Mutations in a minibinder designed against a flavin reductase

The binder covered an arginine-rich helix, nearby loops and a short stretch of strand on the target, a flavin reductase from Actinomycetes. All structures and binding outcomes described here were computed, and none was measured in an experiment.

Target sequence: MHELDSRQVNEADFRAVMGSVCGPVAVVTAMEGDAARGTTVSAFCSLSLRPPLVMVALDLSSRLLAHIRRSQRCGVNILGSHQVDLARAFATKADEKFAGVAWRSAQGVPRLDGAAGWLACDLDALVPCGDHAIVVGAVTDAHSADAEPLAYVRQSFGVLAPPA

Starting sequence of the 92-residue minibinder: MKKLTLYVEADGKKGVLTLDAENGVAKLEYDGKVYEAKGEINLDEQLLADYDLKSPDEEVFVVAYRYDDRYHVKEDGEPMEVISAEVEEDEQ

Folding the sequences together gives this model.
């Protein structure tokens, strides 16, 4: 029988609360030589305007994190509402996530076609925290498209509806 | 720190992860197999290893890090329990 101390949080309760967070859906990308790598994340936000910084949390066991550390560069592809299949594909541990995907190299990192937003970043900081790392990206290129951004909440994909 | 040896256990099997900063070699001995890679190892940081270690017929991704004054090891994303550690320090 496992005894919880007064400050220990039940993991299932924590996950349930985090499911209520309405988050972005982004694919973080990097190059390993000529090979494109990428992972779907929802733990992404802006950090600073001057200078322009963003941050993303990546699992410490992620090979993508190692590729970012070694290449010192990453891309952030804010997915559009039409790109649910990409979001699912890049959330897997599959070896060939880029097969059949429309992408191009932009400033040395993979840029996914059709994304609602694009950022190219230099690695500014990598800070291990628990079982993840905070990756701070110094933005070197940015592009916004008219596509509706993809949202994620309660394990469901959607879009922001106009307020009533 | 010159070399860090972590004695690990997963699925009831013992293993040894060696991080040799002097020679730039990471090695995992586990379940009768030996996996290794060469690379820069910095034992003064929280992230100690993030390497694809190779045996003759397979490859595993090993991550080792410090958090909350403890060592943590994952093999292909699965935690390995760290039983003990041996540290070889730099000579003065």
């Amino acid at each position: 029988m496992h005894e919880l101390d007064s400050r220990q949080v039940n993991e299932a309760d924590f996950r349930a609360v985090m499911g209520s967070v309405c988050g972005p859906v982004a694919v973080v990308t990097a190059m390993e030589g000529d090979a494109a790598r990428g992972t779907t994340v929802s733990a992404f936000c802006s950090l600073s305007l001057r200078p322009p910084l963003v941050m993303v949390a990546l699992d410490l066991s992620s090979r993508l994190l190692a590729h970012i550390r070694r290449s010192q560069r990453c891309g952030v592809n804010i997915l559009g509402s039409h790109q649910v299949d990409l979001a699912r594909a890049f959330a897997t541990k599959a070896d060939e996530k880029f097969a059949g995907v429309a992408w191009r190299s932009a400033q040395g990192v993979p840029r996914l076609d059709g994304a609602a937003g694009w950022l190219a970043c230099d690695l500014d900081a990598l800070v291990p925290c628990g079982d993840h790392a905070i990756v701070v990206g110094a933005v070197t290129d940015a592009h916004s498209a008219d596509a509706e951004p993809l949202a994620y909440v309660r394990q469901s994909f959607g879009v922001l509806a106009p307020p009533a | 720190m010159k070399k860090l040896t972590l004695y690990v256990e997963a699925d009831g099997k013992k293993g040894v992860l060696t991080l040799d900063a002097e020679n730039g070699v990471a090695k995992l001995e586990y379940d009768g197999k030996v996996y290794e890679a060469k690379g820069e190892i910095n034992l003064d940081e929280q992230l100690l290893a993030d390497y694809d270690l190779k045996s003759p017929d397979e490859e595993v991704f090993v991550v080792a890090y410090r958090y909350d004054d403890r060592y943590h090891v994952k093999e292909d994303g699965e935690p390995m329990e760290v039983i003990s550690a041996e540290v070889e320090e730099d000579e003065q």

Each design was made from the best so far, called the working design, and compared with it.

The first design combined F61L and D76N. The binder's F61, on a strand, had packed against target S61, S62, R63 and A66, while its loop residue D76 had formed a salt bridge with target R63. The pair was predicted to diminish binding sharply. No reliable complex emerged, and the loss could not be divided between the smaller side chain and the missing charge.

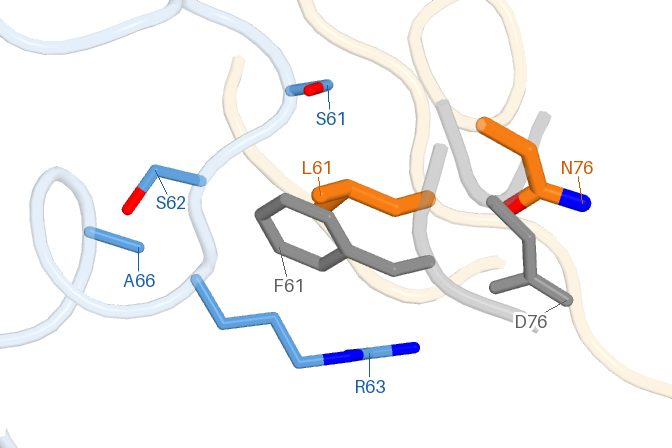
F61L from the F61L/D76N design with target S61, S62, R63 and A66; in close-ups the old side chain is gray, the new one orange and the target's residues blue. Only one of the repeated predictions is pictured each time, with dashes for its possible hydrogen bonds; a bond that most other predictions lack is treated as absent in the text.

L47G removed a binder loop side chain that had only grazed target L60, R69 and P128. The calculation disfavored it and left the binder's placement uncertain. Such faint contacts hardly explained the result, though glycine may have loosened the loop.

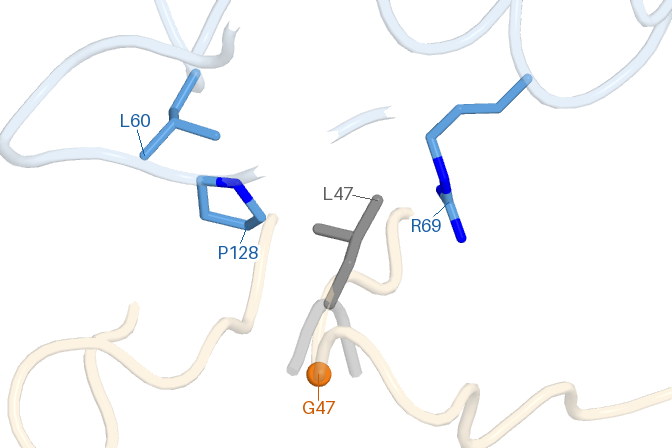
L47G with target L60, R69 and P128.

Y51A shortened a binder strand residue that had rested against R70 in the target helix. It was predicted to impair binding, and the model settled on no dependable arrangement. An aromatic ring offers a broad face to an arginine side chain, which alanine probably could not replace.

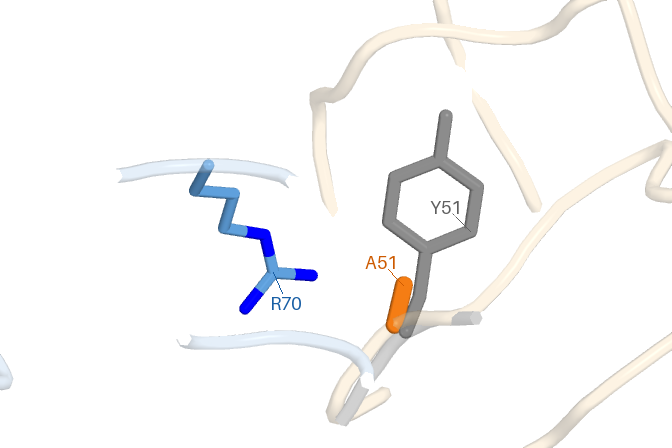
Y51A with target R70.

F61L was then made alone, replacing the ring that had lain against target S61, S62, R63 and A66. This design came out far behind in the prediction, without a trustworthy binding mode. The leucine was thus sufficient for a large loss even with binder D76 intact, perhaps because a branched side chain fitted this patch less well than a flat ring.

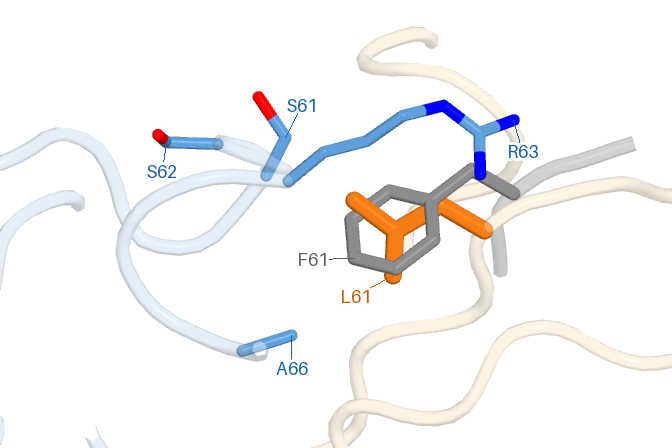
F61L with target S61, S62, R63 and A66.

D52S changed a binder strand residue that had formed a salt bridge with target R63. It was predicted to be tolerated, leaving binding about the same. The serine made a hydrogen bond to R63, suggesting that a neutral polar partner could stand in for the charge. With no clear gain, the mutation was not kept.

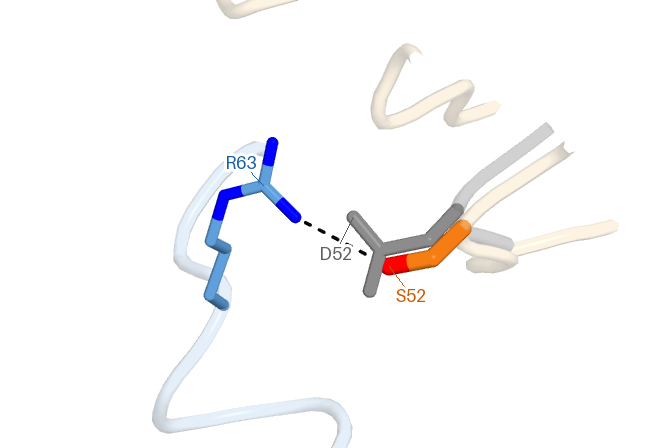
D52S with target R63.

D52I put a branched hydrophobic residue in place of the same partner of target R63. Binding was predicted to diminish, and the complex could not be modelled with confidence. Unlike aspartate or serine, isoleucine has no side-chain oxygen to offer the arginine, which may account for the difference.

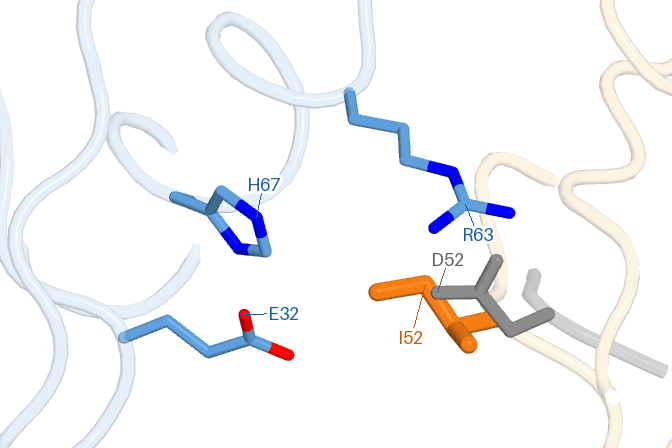
D52I with target E32, R63 and H67.

Y67L replaced a binder strand tyrosine that had packed against target C129 and G130. The mutation was predicted to boost binding greatly. The leucine kept the contact with G130, and binder Q46 gained a hydrogen bond to the backbone of that glycine. Meanwhile, binder F61 lost contact with target S61, and binder V63 with target L60. The smaller side chain may have let the binder settle more closely against the G130 loop. This became the working design.

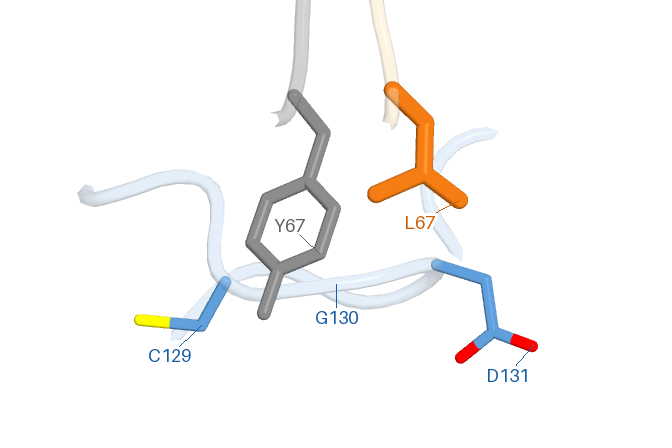
Y67L with target C129, G130 and D131.

L47F and F61I were introduced together. In the working design, binder L47 had just brushed target R69, and F61 had packed on target S62, R63 and A66. The combination was strongly disfavored by the calculation, which found no convincing placement. Given the earlier leucine result, losing the ring at binder position 61 was a plausible cause, but the added bulk at 47 could also have contributed.

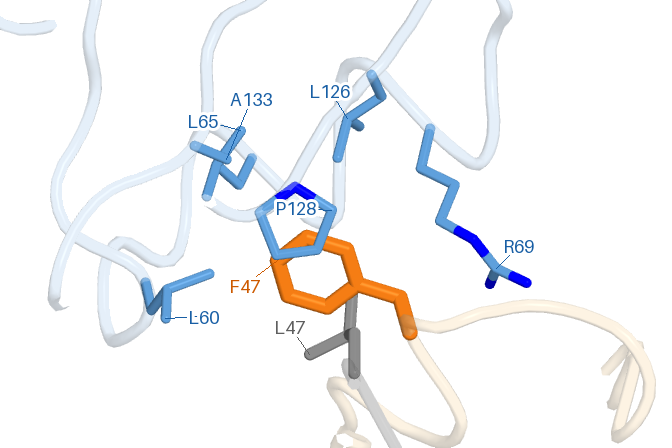
L47F with target L60, L65, R69, L126, P128 and A133.

F61Y added a hydroxyl to the binder ring that had contacted target S62, R63 and A66. It was predicted to be highly damaging, and the docking became uncertain. Aromatic character alone was apparently insufficient, and the site may have lacked room or a hydrogen-bond partner for the hydroxyl.

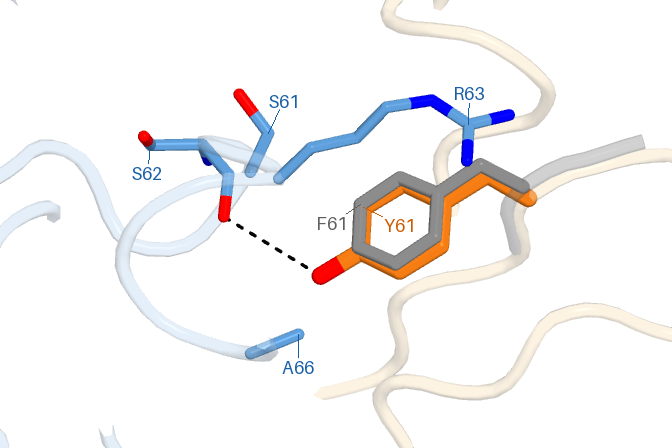
F61Y with target S61, S62, R63 and A66.

The next design paired Q46S with V63N. The binder's loop residue Q46 had packed on target P128 and hydrogen-bonded to the G130 backbone, while its strand residue V63 had touched target S61. The design came out behind in the prediction. The serine lost the hydrogen bond and only skimmed P128. The asparagine kept the S61 contact and hydrogen-bonded to the target's L60 backbone; binder L47 also packed on L60, and binder K74 hydrogen-bonded to S61. These gains may not have repaid the loss of glutamine's reach, although neither mutation was tested alone.

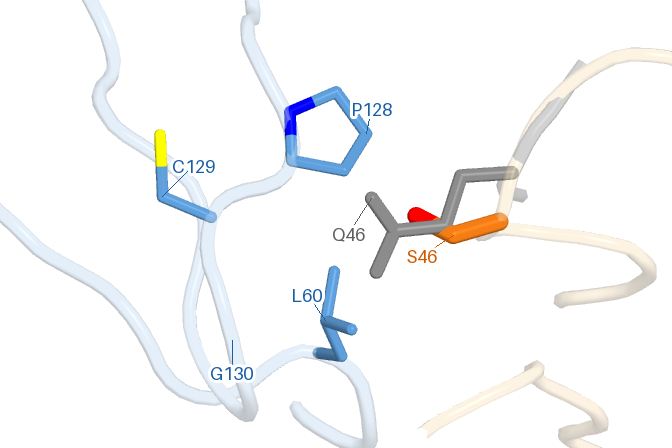
Q46S with target L60, P128, C129 and G130.

Y51H placed a smaller, more polar ring where the binder's tyrosine had lain against target R70. A large drop in binding was predicted, with no well-defined complex. Together with the alanine result, this suggested that the arginine was better served by tyrosine's larger, electron-rich ring.

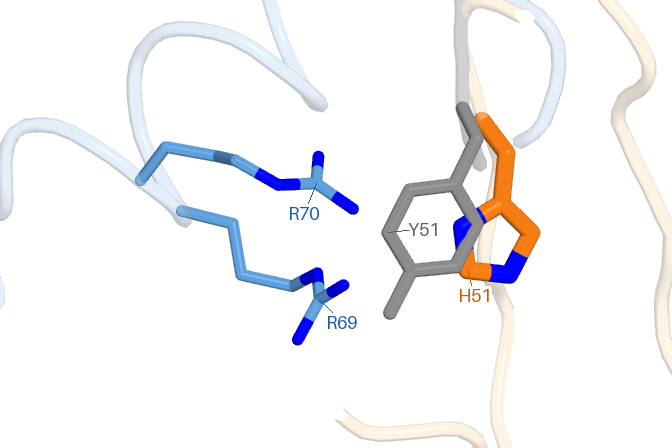
Y51H, laid onto the earlier design's pose, with target R69 and R70.

F61R exchanged the binder ring beside target S62, R63 and A66 for a long, positively charged side chain. The calculation disfavored it heavily and could not place the binder reliably. Besides giving up the phenyl ring's fit, the mutation probably brought a positive charge close to target R63.

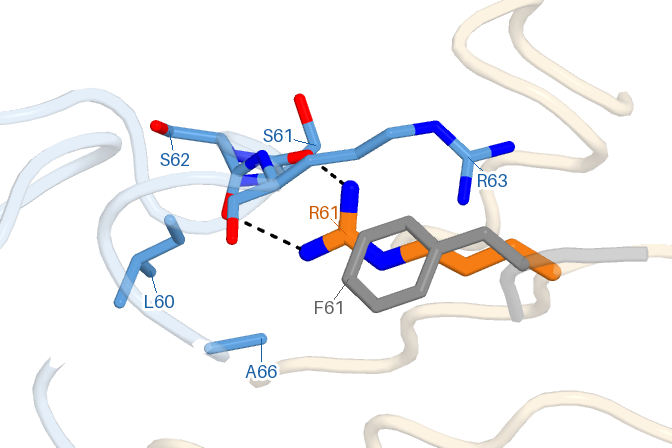
F61R with target L60, S61, S62, R63 and A66.

D52M removed a binder aspartate that had bridged to target R63 but had also sat near the like charge of target E32. It was predicted to impair binding. The methionine made only glancing contact with R63. Any relief from repulsion was apparently outweighed by the loss of a polar partner for the arginine, consistent with the serine and isoleucine results.

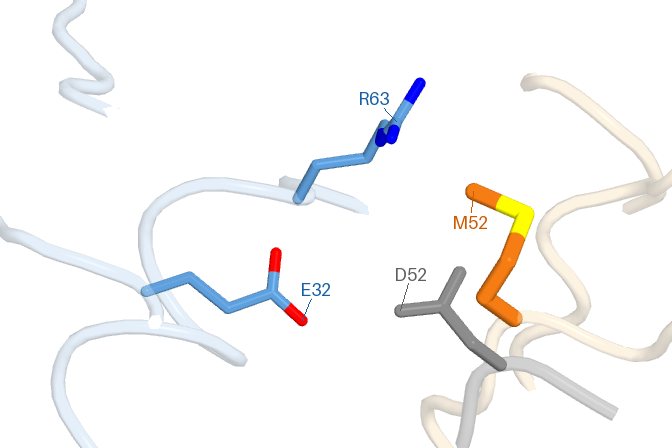
D52M with target E32 and R63.

F61L was next combined with L67H. Binder F61 had packed on target S62, R63 and A66, and binder L67 on target G130. The pair fell far behind in the prediction and yielded no credible complex. Because F61L alone had caused a large loss in the starting design, little could be inferred about the histidine.

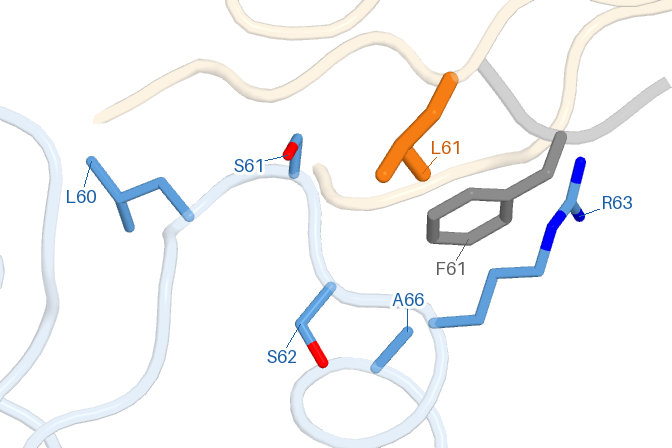
F61L with target L60, S61, S62, R63 and A66.

F61M and Y65F altered two residues of the same binder strand, which had contacted target S62, R63 and A66, and target L60, respectively. Together they were predicted to be severely damaging, and the binder's position was unresolved. Flexible methionine may have been another poor substitute for the rigid phenyl ring, but the effect of removing the tyrosine hydroxyl was not isolated.

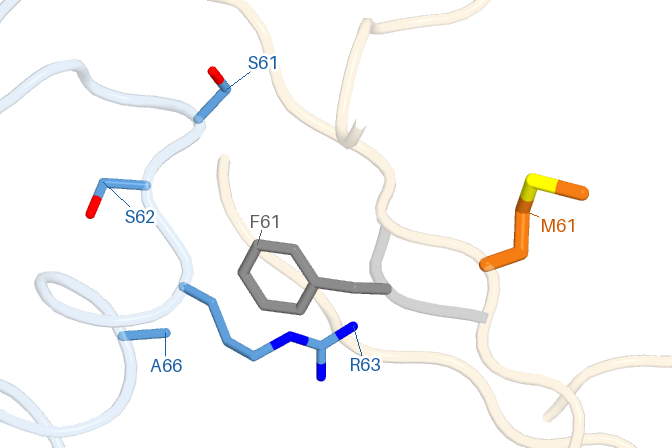
F61M, laid onto the earlier design's pose, with target S61, S62, R63 and A66.

D44N and A49S changed a binder loop residue and a binder strand residue, neither of which had made lasting contact with the target. The pair was predicted to improve binding. The new residues had no persistent target contacts either, so the contacts did not explain the gain, and neither mutation could be credited alone. Both were carried into the working design.

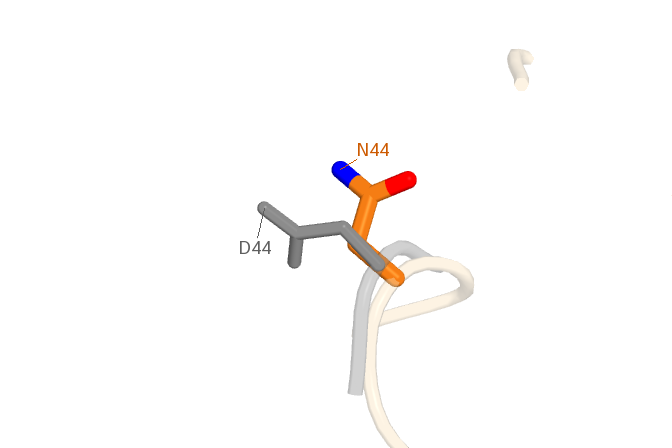
D44N, with no target residue close enough to be drawn.

V63Q and E78Y enlarged two binder strand residues. The valine had packed on target S61, and the glutamate had only lightly touched target K93. Binding was predicted to diminish markedly, and no dependable complex was obtained. A longer polar residue may have crowded the S61 loop, or the tyrosine may have been poorly accommodated; the two could not be separated.

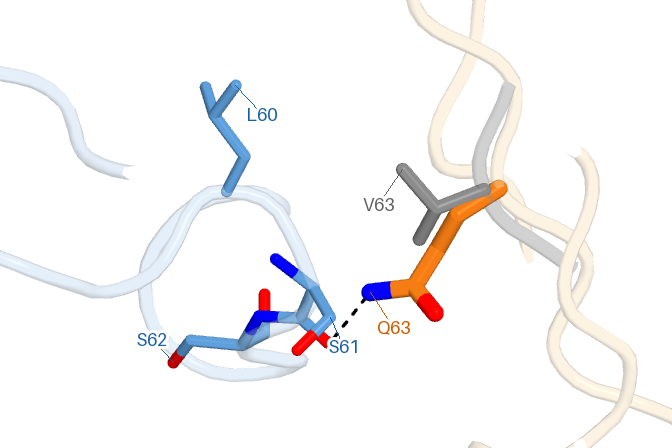
V63Q with target L60, S61 and S62.

The best design overall carried Y67L, D44N and A49S. It came out far ahead of the starting design in the prediction, with a confidently modelled interface.

Its sequence was: MKKLTLYVEADGKKGVLTLDAENGVAKLEYDGKVYEAKGEINLNEQLLSDYDLKSPDEEVFVVAYRLDDRYHVKEDGEPMEVISAEVEEDEQ

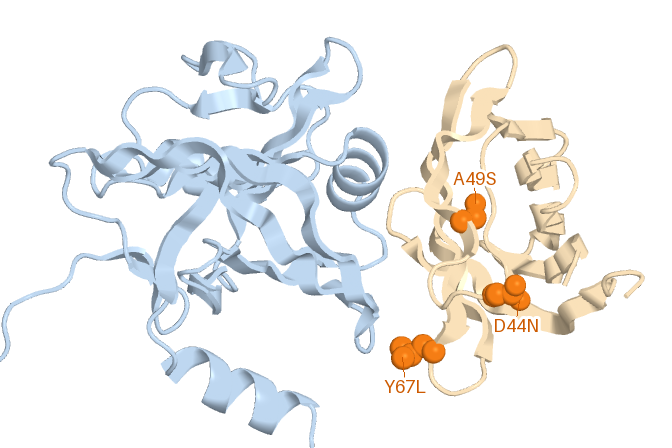
The whole final complex, with the target pale blue, the binder pale orange and the side chains that differ from the start shown as orange spheres.

Along the target helix, the predictions favored a binder that met the arginines with aromatic rings and acidic or polar groups. Binder F61 packed on target S62, R63 and A66, and every design that replaced it fell far behind, including the single changes to leucine, tyrosine and arginine. Binder Y51 was preferred over alanine or histidine against target R70. Position 52 needed a polar partner for target R63, with aspartate or serine favored over isoleucine or methionine. Binder D50 formed salt bridges with target R69 and R70, and binder D76 with target R63, although D50 was never varied and D76 never alone.

At the target's loops, the predictions favored leucine over tyrosine at binder position 67, where it finally packed on target G130 and D131, while binder Q46 reached the G130 backbone. Binder V63 and K74 lay against target S61, and binder Y65 against target L60, but their individual requirements remained untested. Asparagine at binder position 44 and serine at 49 were favored as a pair, away from steady contact. The changes to avoid, by these calculations, were replacing binder F61 or Y51, placing a hydrophobic residue at 52 and putting glycine at 47.